Modelled mutations in a minibinder against an Xre/MbcA/ParS-like antitoxin domain

The target is the Xre/MbcA/ParS-like toxin-binding domain of an antitoxin protein from Sphingomonadaceae: MRQALAIAPGDVAPESPADFEAIRAAREKTARFRDDMAQRASRMFDRTDVTEMLGVTAVAIKKQRQRRQMLGVPYGAEIPYPAAQLVNGEALPNLKRLLEAFGDTHPWEQLMLLTTPVEGFSAHEETPLAILGRRPDQETLRQLVALVASWAV
The starting binder, a minibinder of 89 residues: MSKEEMVKQIVERKEEFLEYLADILEAMRKAGFRDTEEYKALAKLFKKSLISYIKYVQKNVKELDPKEREKVLYKLFSFLERLDKIEKN

The site on the target combines helical surface, from Ala22 to Arg40, Trp108 to Leu113 and Leu147 to Trp151, with loops around Ile7 and Phe121. Much of it is greasy, but charged residues such as Asp36, Arg40 and Glu109 are set among the nonpolar ones. The binder meets it mainly with helix 1 and helix 2. Structures and binding effects alike are computed by a structure prediction model and its interface scores; none is measured. Each design below changes the incumbent, the best design so far.

Design 1. Arg13Met, in the binder's helix 1, is predicted to be beneficial, and it becomes the incumbent. Arg13 lies against the target's Leu113 and Thr116 but sits close to the target's Arg40, a like charge. Met13 touches Met112 and Leu113 instead. Removing the repulsion and offering a nonpolar side chain to a nonpolar patch probably accounts for the gain, even though a few binder contacts with the target's Ala4 and Ile7 are lost elsewhere.

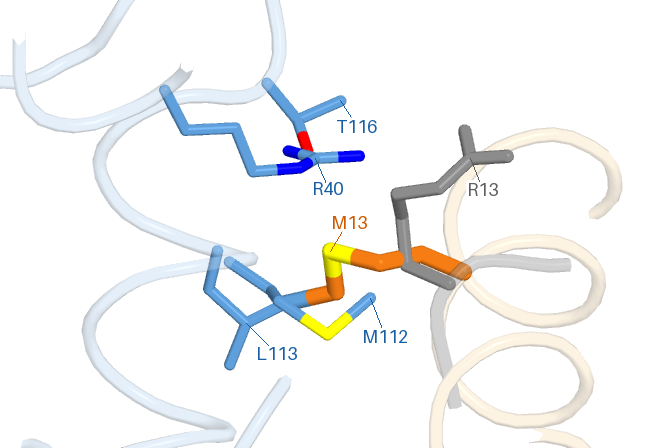
Arg13Met, with the old side chain in gray, the new one in orange, and the target's Arg40, Met112, Leu113 and Thr116 in blue. In every panel, a dashed line is a polar contact in that particular model; a bond that most other predictions lack is treated as absent in the text.

Design 2. Tyr20Phe, further along helix 1, removes a single hydroxyl group. The mutation is predicted to be strongly deleterious, so the incumbent stays. Tyr20 touches the target's Phe33, Asp36 and Met37 and hydrogen-bonds to Asp36; Phe20 keeps only the contact with Phe33. The likely reason is the lost hydrogen bond to a charged residue, which phenylalanine cannot replace. Contacts made by the binder's Met1, Glu16 and Ile24 also shrink.

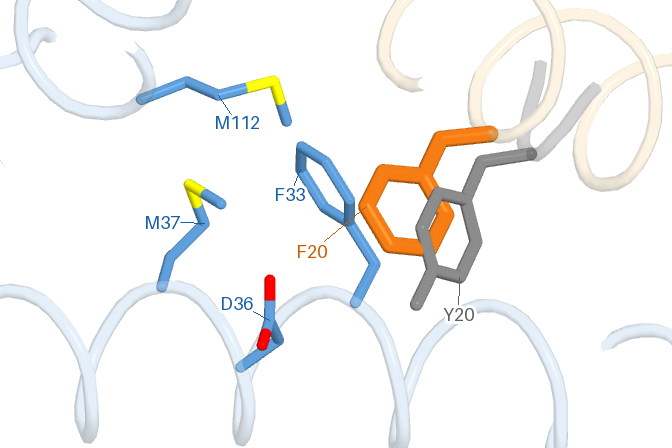
Tyr20Phe, near the target's Phe33, Asp36, Met37 and Met112.

Design 3. Lys30Gly, near the end of helix 1, strips away a whole side chain. It is predicted to be neutral, and the incumbent is kept. Lys30 only grazes the target's Ala22, and Gly30 does the same, so there was probably little contact to lose. Glycine does tend to loosen helices, a separate concern that these contacts do not address.

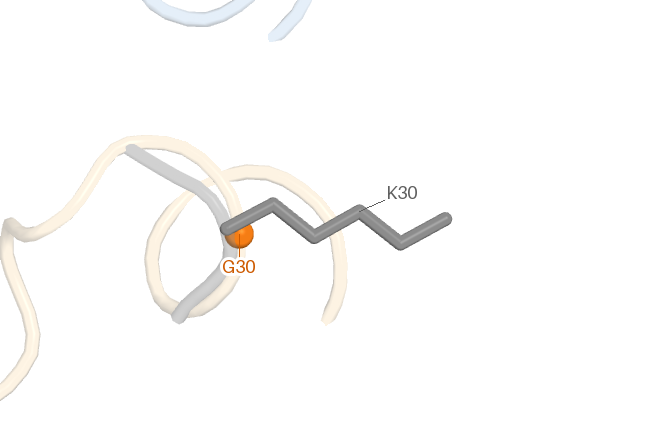
Lys30Gly, at a position with no target residue close enough to be drawn.

Design 4. Leu42Ala shortens a nonpolar side chain in helix 2. The prediction is deleterious, and the incumbent stands. Leu42 rests against the target's Ile7, whereas Ala42 has no steady partner on the target. Losing that nonpolar contact is a plausible cause. However, the salt bridge between the binder's Lys14 and the target's Glu109 also disappears, so the loss may not be purely local. New contacts from the binder's Met1 and Ala27 do not make up for it.

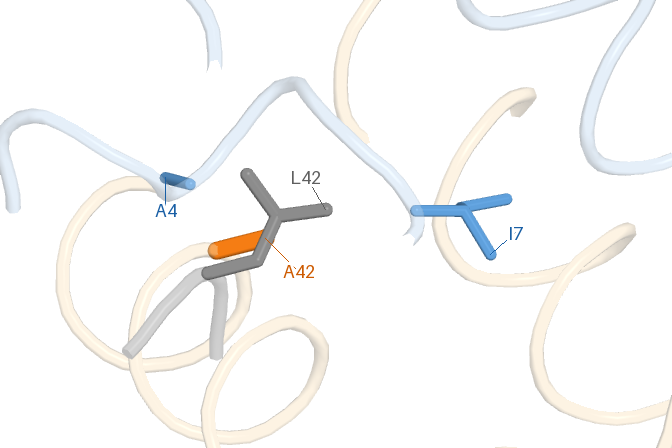
Leu42Ala, beside the target's Ala4 and Ile7.

Design 5. Lys30Glu returns to the end of helix 1 and this time reverses the charge. This too is predicted to be harmless, without improving on the incumbent, which remains in place. Glu30, like Lys30, makes only glancing contact with the target's Ala22. Ala22 is small and uncharged, so the sign of the charge facing it probably matters little.

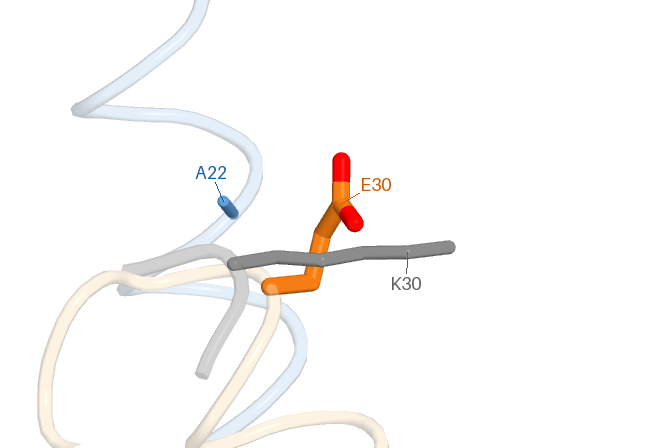
Lys30Glu, near the target's Ala22.

Design 6. Leu45Ser puts a small polar side chain in place of a nonpolar one in helix 2. It is predicted to be strongly harmful, and the incumbent is unchanged. Leu45 sits against the target's His106, which Ser45 hardly reaches. The binder's Phe17 picks up a contact with His106, but this does not rescue the design. The probable cause is the loss of nonpolar bulk at this point.

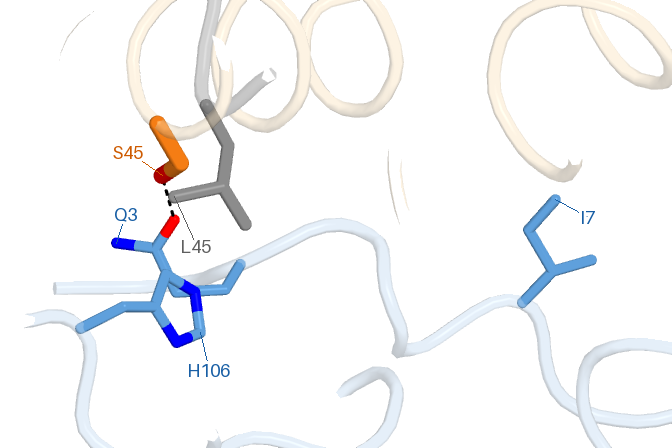
Leu45Ser, near the target's Gln3, Ile7 and His106.

Design 7. Met6Tyr, early in helix 1, trades a flexible nonpolar side chain for a larger aromatic one. The change is predicted to be neutral, and the incumbent carries on. Both Met6 and Tyr6 lie against the target's Leu147. As the partner is the same, the extra ring apparently adds nothing that counts.

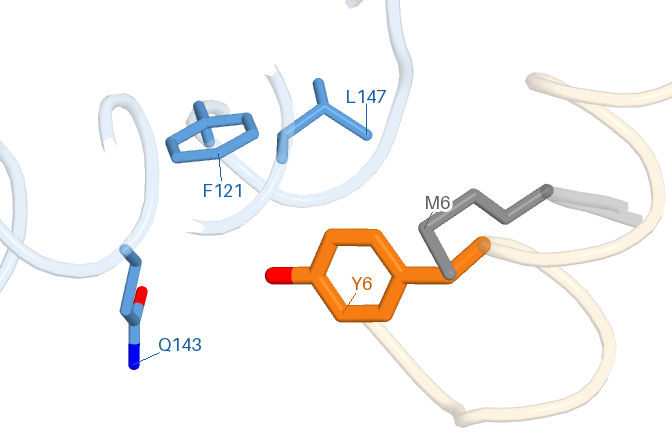
Met6Tyr, near the target's Phe121, Gln143 and Leu147.

Design 8. Lys14Arg, in helix 1, swaps one positive side chain for another. It is predicted to be helpful, and the incumbent now carries Arg13Met/Lys14Arg. Lys14 forms a salt bridge with the target's Glu109, and its side chain hydrogen-bonds to the backbone of the target's Trp151. Arg14 keeps both and also rests against Trp151. Arginine's broader, flatter charged group may suit that aromatic neighbor. Elsewhere, the binder's Ser49 gains a hydrogen bond to Glu109 and its Tyr56 touches Ser150, so the benefit may be shared.

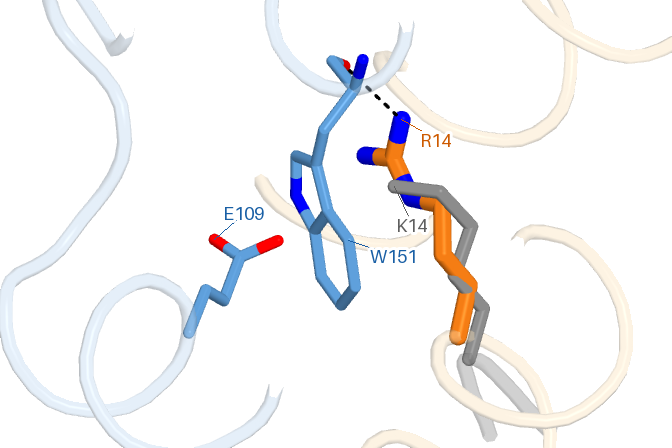
Lys14Arg, facing the target's Glu109 and Trp151.

Design 9. Glu38Asn, in helix 2, exchanges a negative side chain for a neutral polar one. The mutation is predicted to be deleterious, and the incumbent holds. Glu38 makes only light contact with the target's Gln3, Ala4 and Ala8, while the side chain of Asn38 hydrogen-bonds to the backbone of Ala8. The binder's Tyr20 gains Met112 and its Phe33 loses Ala26. These contacts do not explain the result: a hydrogen bond is gained, yet the predicted binding is worse.

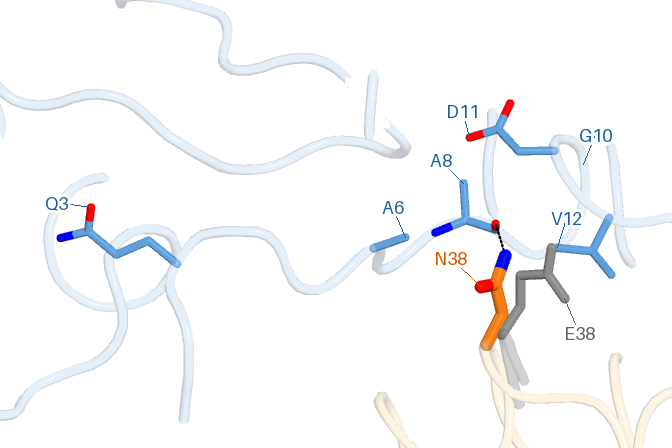
Glu38Asn, near the target's Gln3, Ala6, Ala8, Gly10, Asp11 and Val12.

Design 10. Tyr56Ile replaces an aromatic residue in helix 2 with a smaller aliphatic one. It is predicted to be harmful, and the incumbent stays. Tyr56 lies against the target's Ser150; Ile56 shifts to Val153. Meanwhile, the binder's Gln9 loses its hydrogen bond to the backbone of the target's Glu119, and Ile10 loses Leu147. The smaller side chain may hold this edge less well, but the changes in helix 1 could contribute as much.

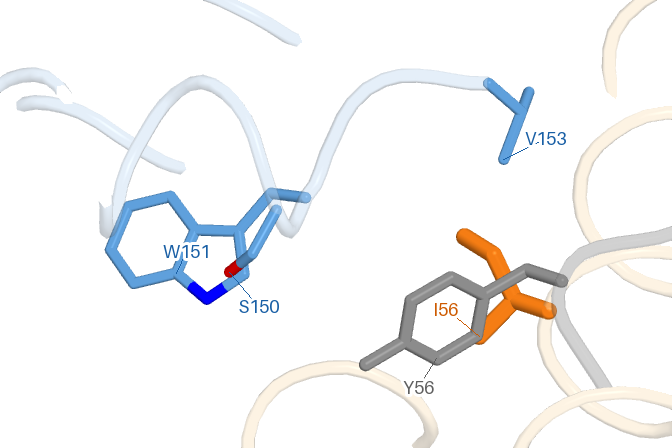
Tyr56Ile, near the target's Ser150, Trp151 and Val153.

Design 11. Ser49Arg places a long positive side chain in helix 2. It is predicted to be strongly deleterious, and the incumbent is retained. Ser49 hydrogen-bonds to the target's Glu109, and Arg49 forms a salt bridge with it. But the binder's Arg14 loses its own salt bridge with Glu109, while Met6 and Ile10 lose contacts with Leu147 and Trp151. Perhaps two arginines compete for one acid, so that the new charge pair displaces an old one instead of adding to it.

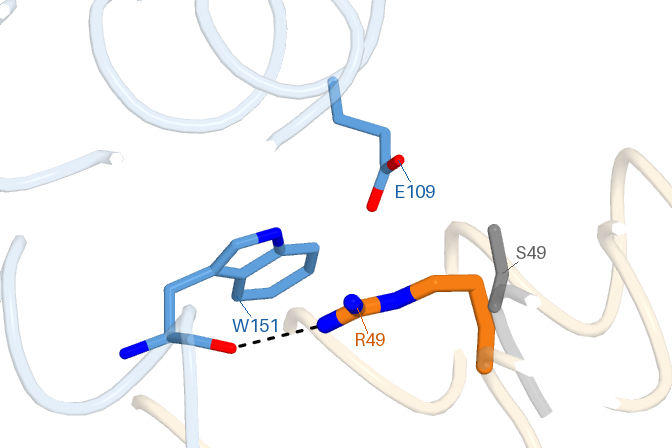
Ser49Arg, near the target's Glu109 and Trp151.

Design 12. Met13Ile revisits the first position, changing one nonpolar side chain for another. It is predicted to be beneficial, and the incumbent now carries Arg13Ile/Lys14Arg. Met13 touches the target's Leu113, Thr116 and Trp151; Ile13 keeps all three and adds Met112. The binder's neighboring Ile10 also gains Leu113. A compact, branched side chain probably fills this nonpolar patch somewhat better.

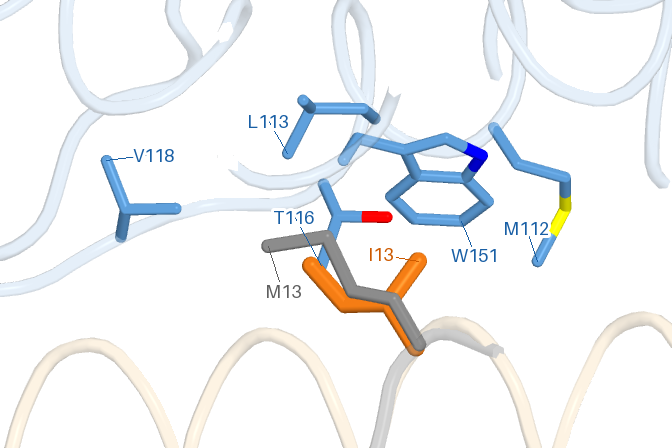
Met13Ile, among the target's Met112, Leu113, Thr116, Val118 and Trp151.

Design 13. Ile10Trp, one turn earlier in helix 1, introduces a much larger side chain. The prediction is deleterious, and the incumbent remains. Ile10 touches the target's Leu113, Leu147 and Trp151. Trp10 keeps these, adds Val118 and hydrogen-bonds to Ser150, so its own contacts improve. Nearby, however, the binder's Met1 loses Phe121, and Gln9 gives up Val118 and moves its hydrogen bond from the backbone of Glu119 to that of Pro117. The added bulk may disturb these neighbors.

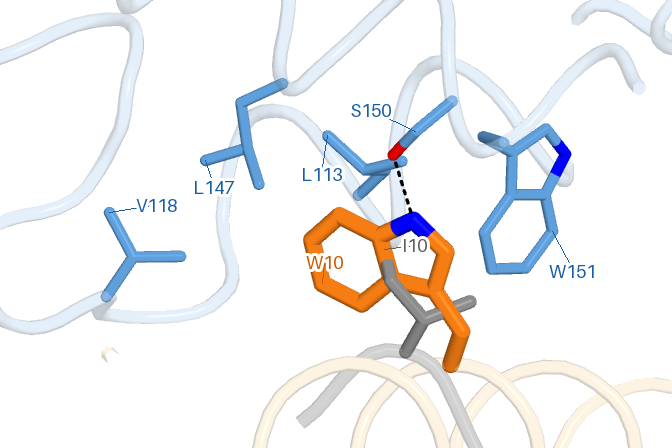
Ile10Trp, among the target's Leu113, Val118, Leu147, Ser150 and Trp151.

Design 14. Leu45Trp tests a large aromatic side chain in helix 2. It is predicted to be neutral, leaving the incumbent in place. Leu45 touches the target's Leu5 and His106. Trp45 keeps His106, exchanges Leu5 for Trp108 and hydrogen-bonds to Glu109. Against that, the binder's Arg14 loses its salt bridge with Glu109 and Ile10 loses Trp151. Gains and losses seem roughly to cancel.

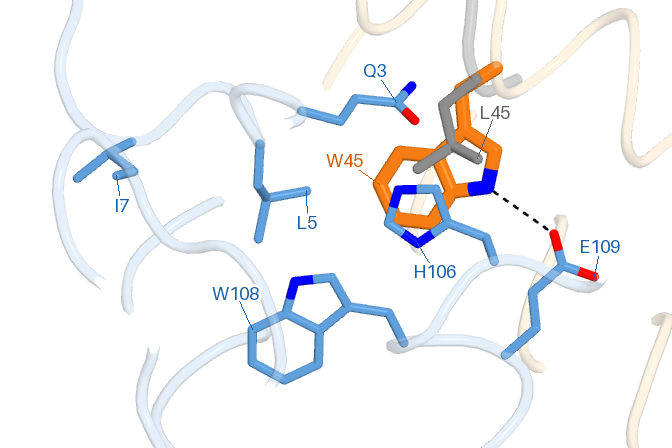
Leu45Trp, near the target's Gln3, Leu5, Ile7, His106, Trp108 and Glu109.

Design 15. Ile10Val trims a single carbon from helix 1. It is predicted to be harmless but no improvement, so the incumbent stands. Val10 keeps the target's Trp151 but loses Leu113 and Leu147. The binder's Arg14 also loses its salt bridge with Glu109, and its side chain now hydrogen-bonds to the backbone of Ser150 instead of Trp151. With so small a change in size, the remaining nonpolar contact may be enough.

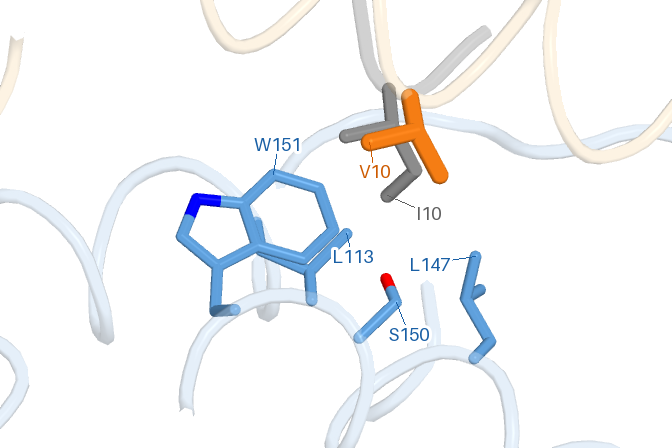
Ile10Val, near the target's Leu113, Leu147, Ser150 and Trp151.

The best design overall is the one carrying Arg13Ile/Lys14Arg, and its predicted binding is far better than that of the starting binder: MSKEEMVKQIVEIREEFLEYLADILEAMRKAGFRDTEEYKALAKLFKKSLISYIKYVQKNVKELDPKEREKVLYKLFSFLERLDKIEKN

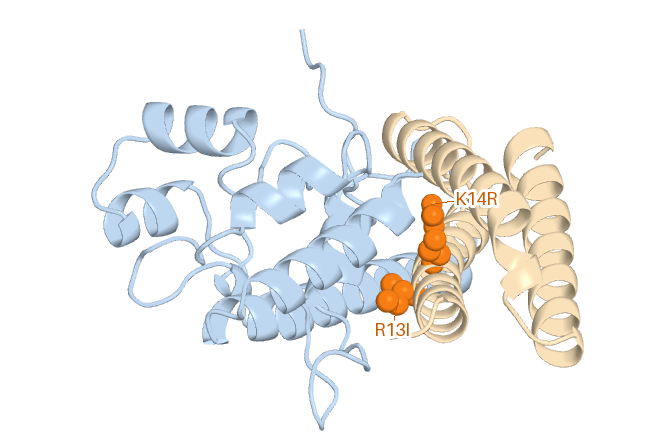
The whole final complex, with the target in pale blue, the binder in pale orange, and the side chains that differ from the start as orange spheres.

What does this target want from a binder? In helix 1, the predictions favor an uncharged, nonpolar residue at position 13, against Met112 and Leu113 and away from Arg40, with isoleucine ahead of methionine. They favor arginine at 14, where it can meet both Glu109 and Trp151, and tyrosine at 20, whose hydroxyl reaches Asp36. Position 10 accepts isoleucine or valine but not the bulk of tryptophan.

In helix 2, position 42 calls for leucine over alanine, and 45 for a sizeable nonpolar or aromatic side chain, not serine. Tyrosine is preferred to isoleucine at 56, though contacts shifting elsewhere blur the reason. Glutamate is preferred to asparagine at 38, for reasons the contacts leave open.

Avoid a second arginine at 49 competing for Glu109. Losing Arg14's salt bridge cannot be the whole explanation there, since two neutral designs lose it too. Positions 6 and 30 tolerate the changes tried, so they offer freedom more than affinity. The broader lesson is to judge a mutation by what the whole interface keeps, not only by the contacts the new side chain makes.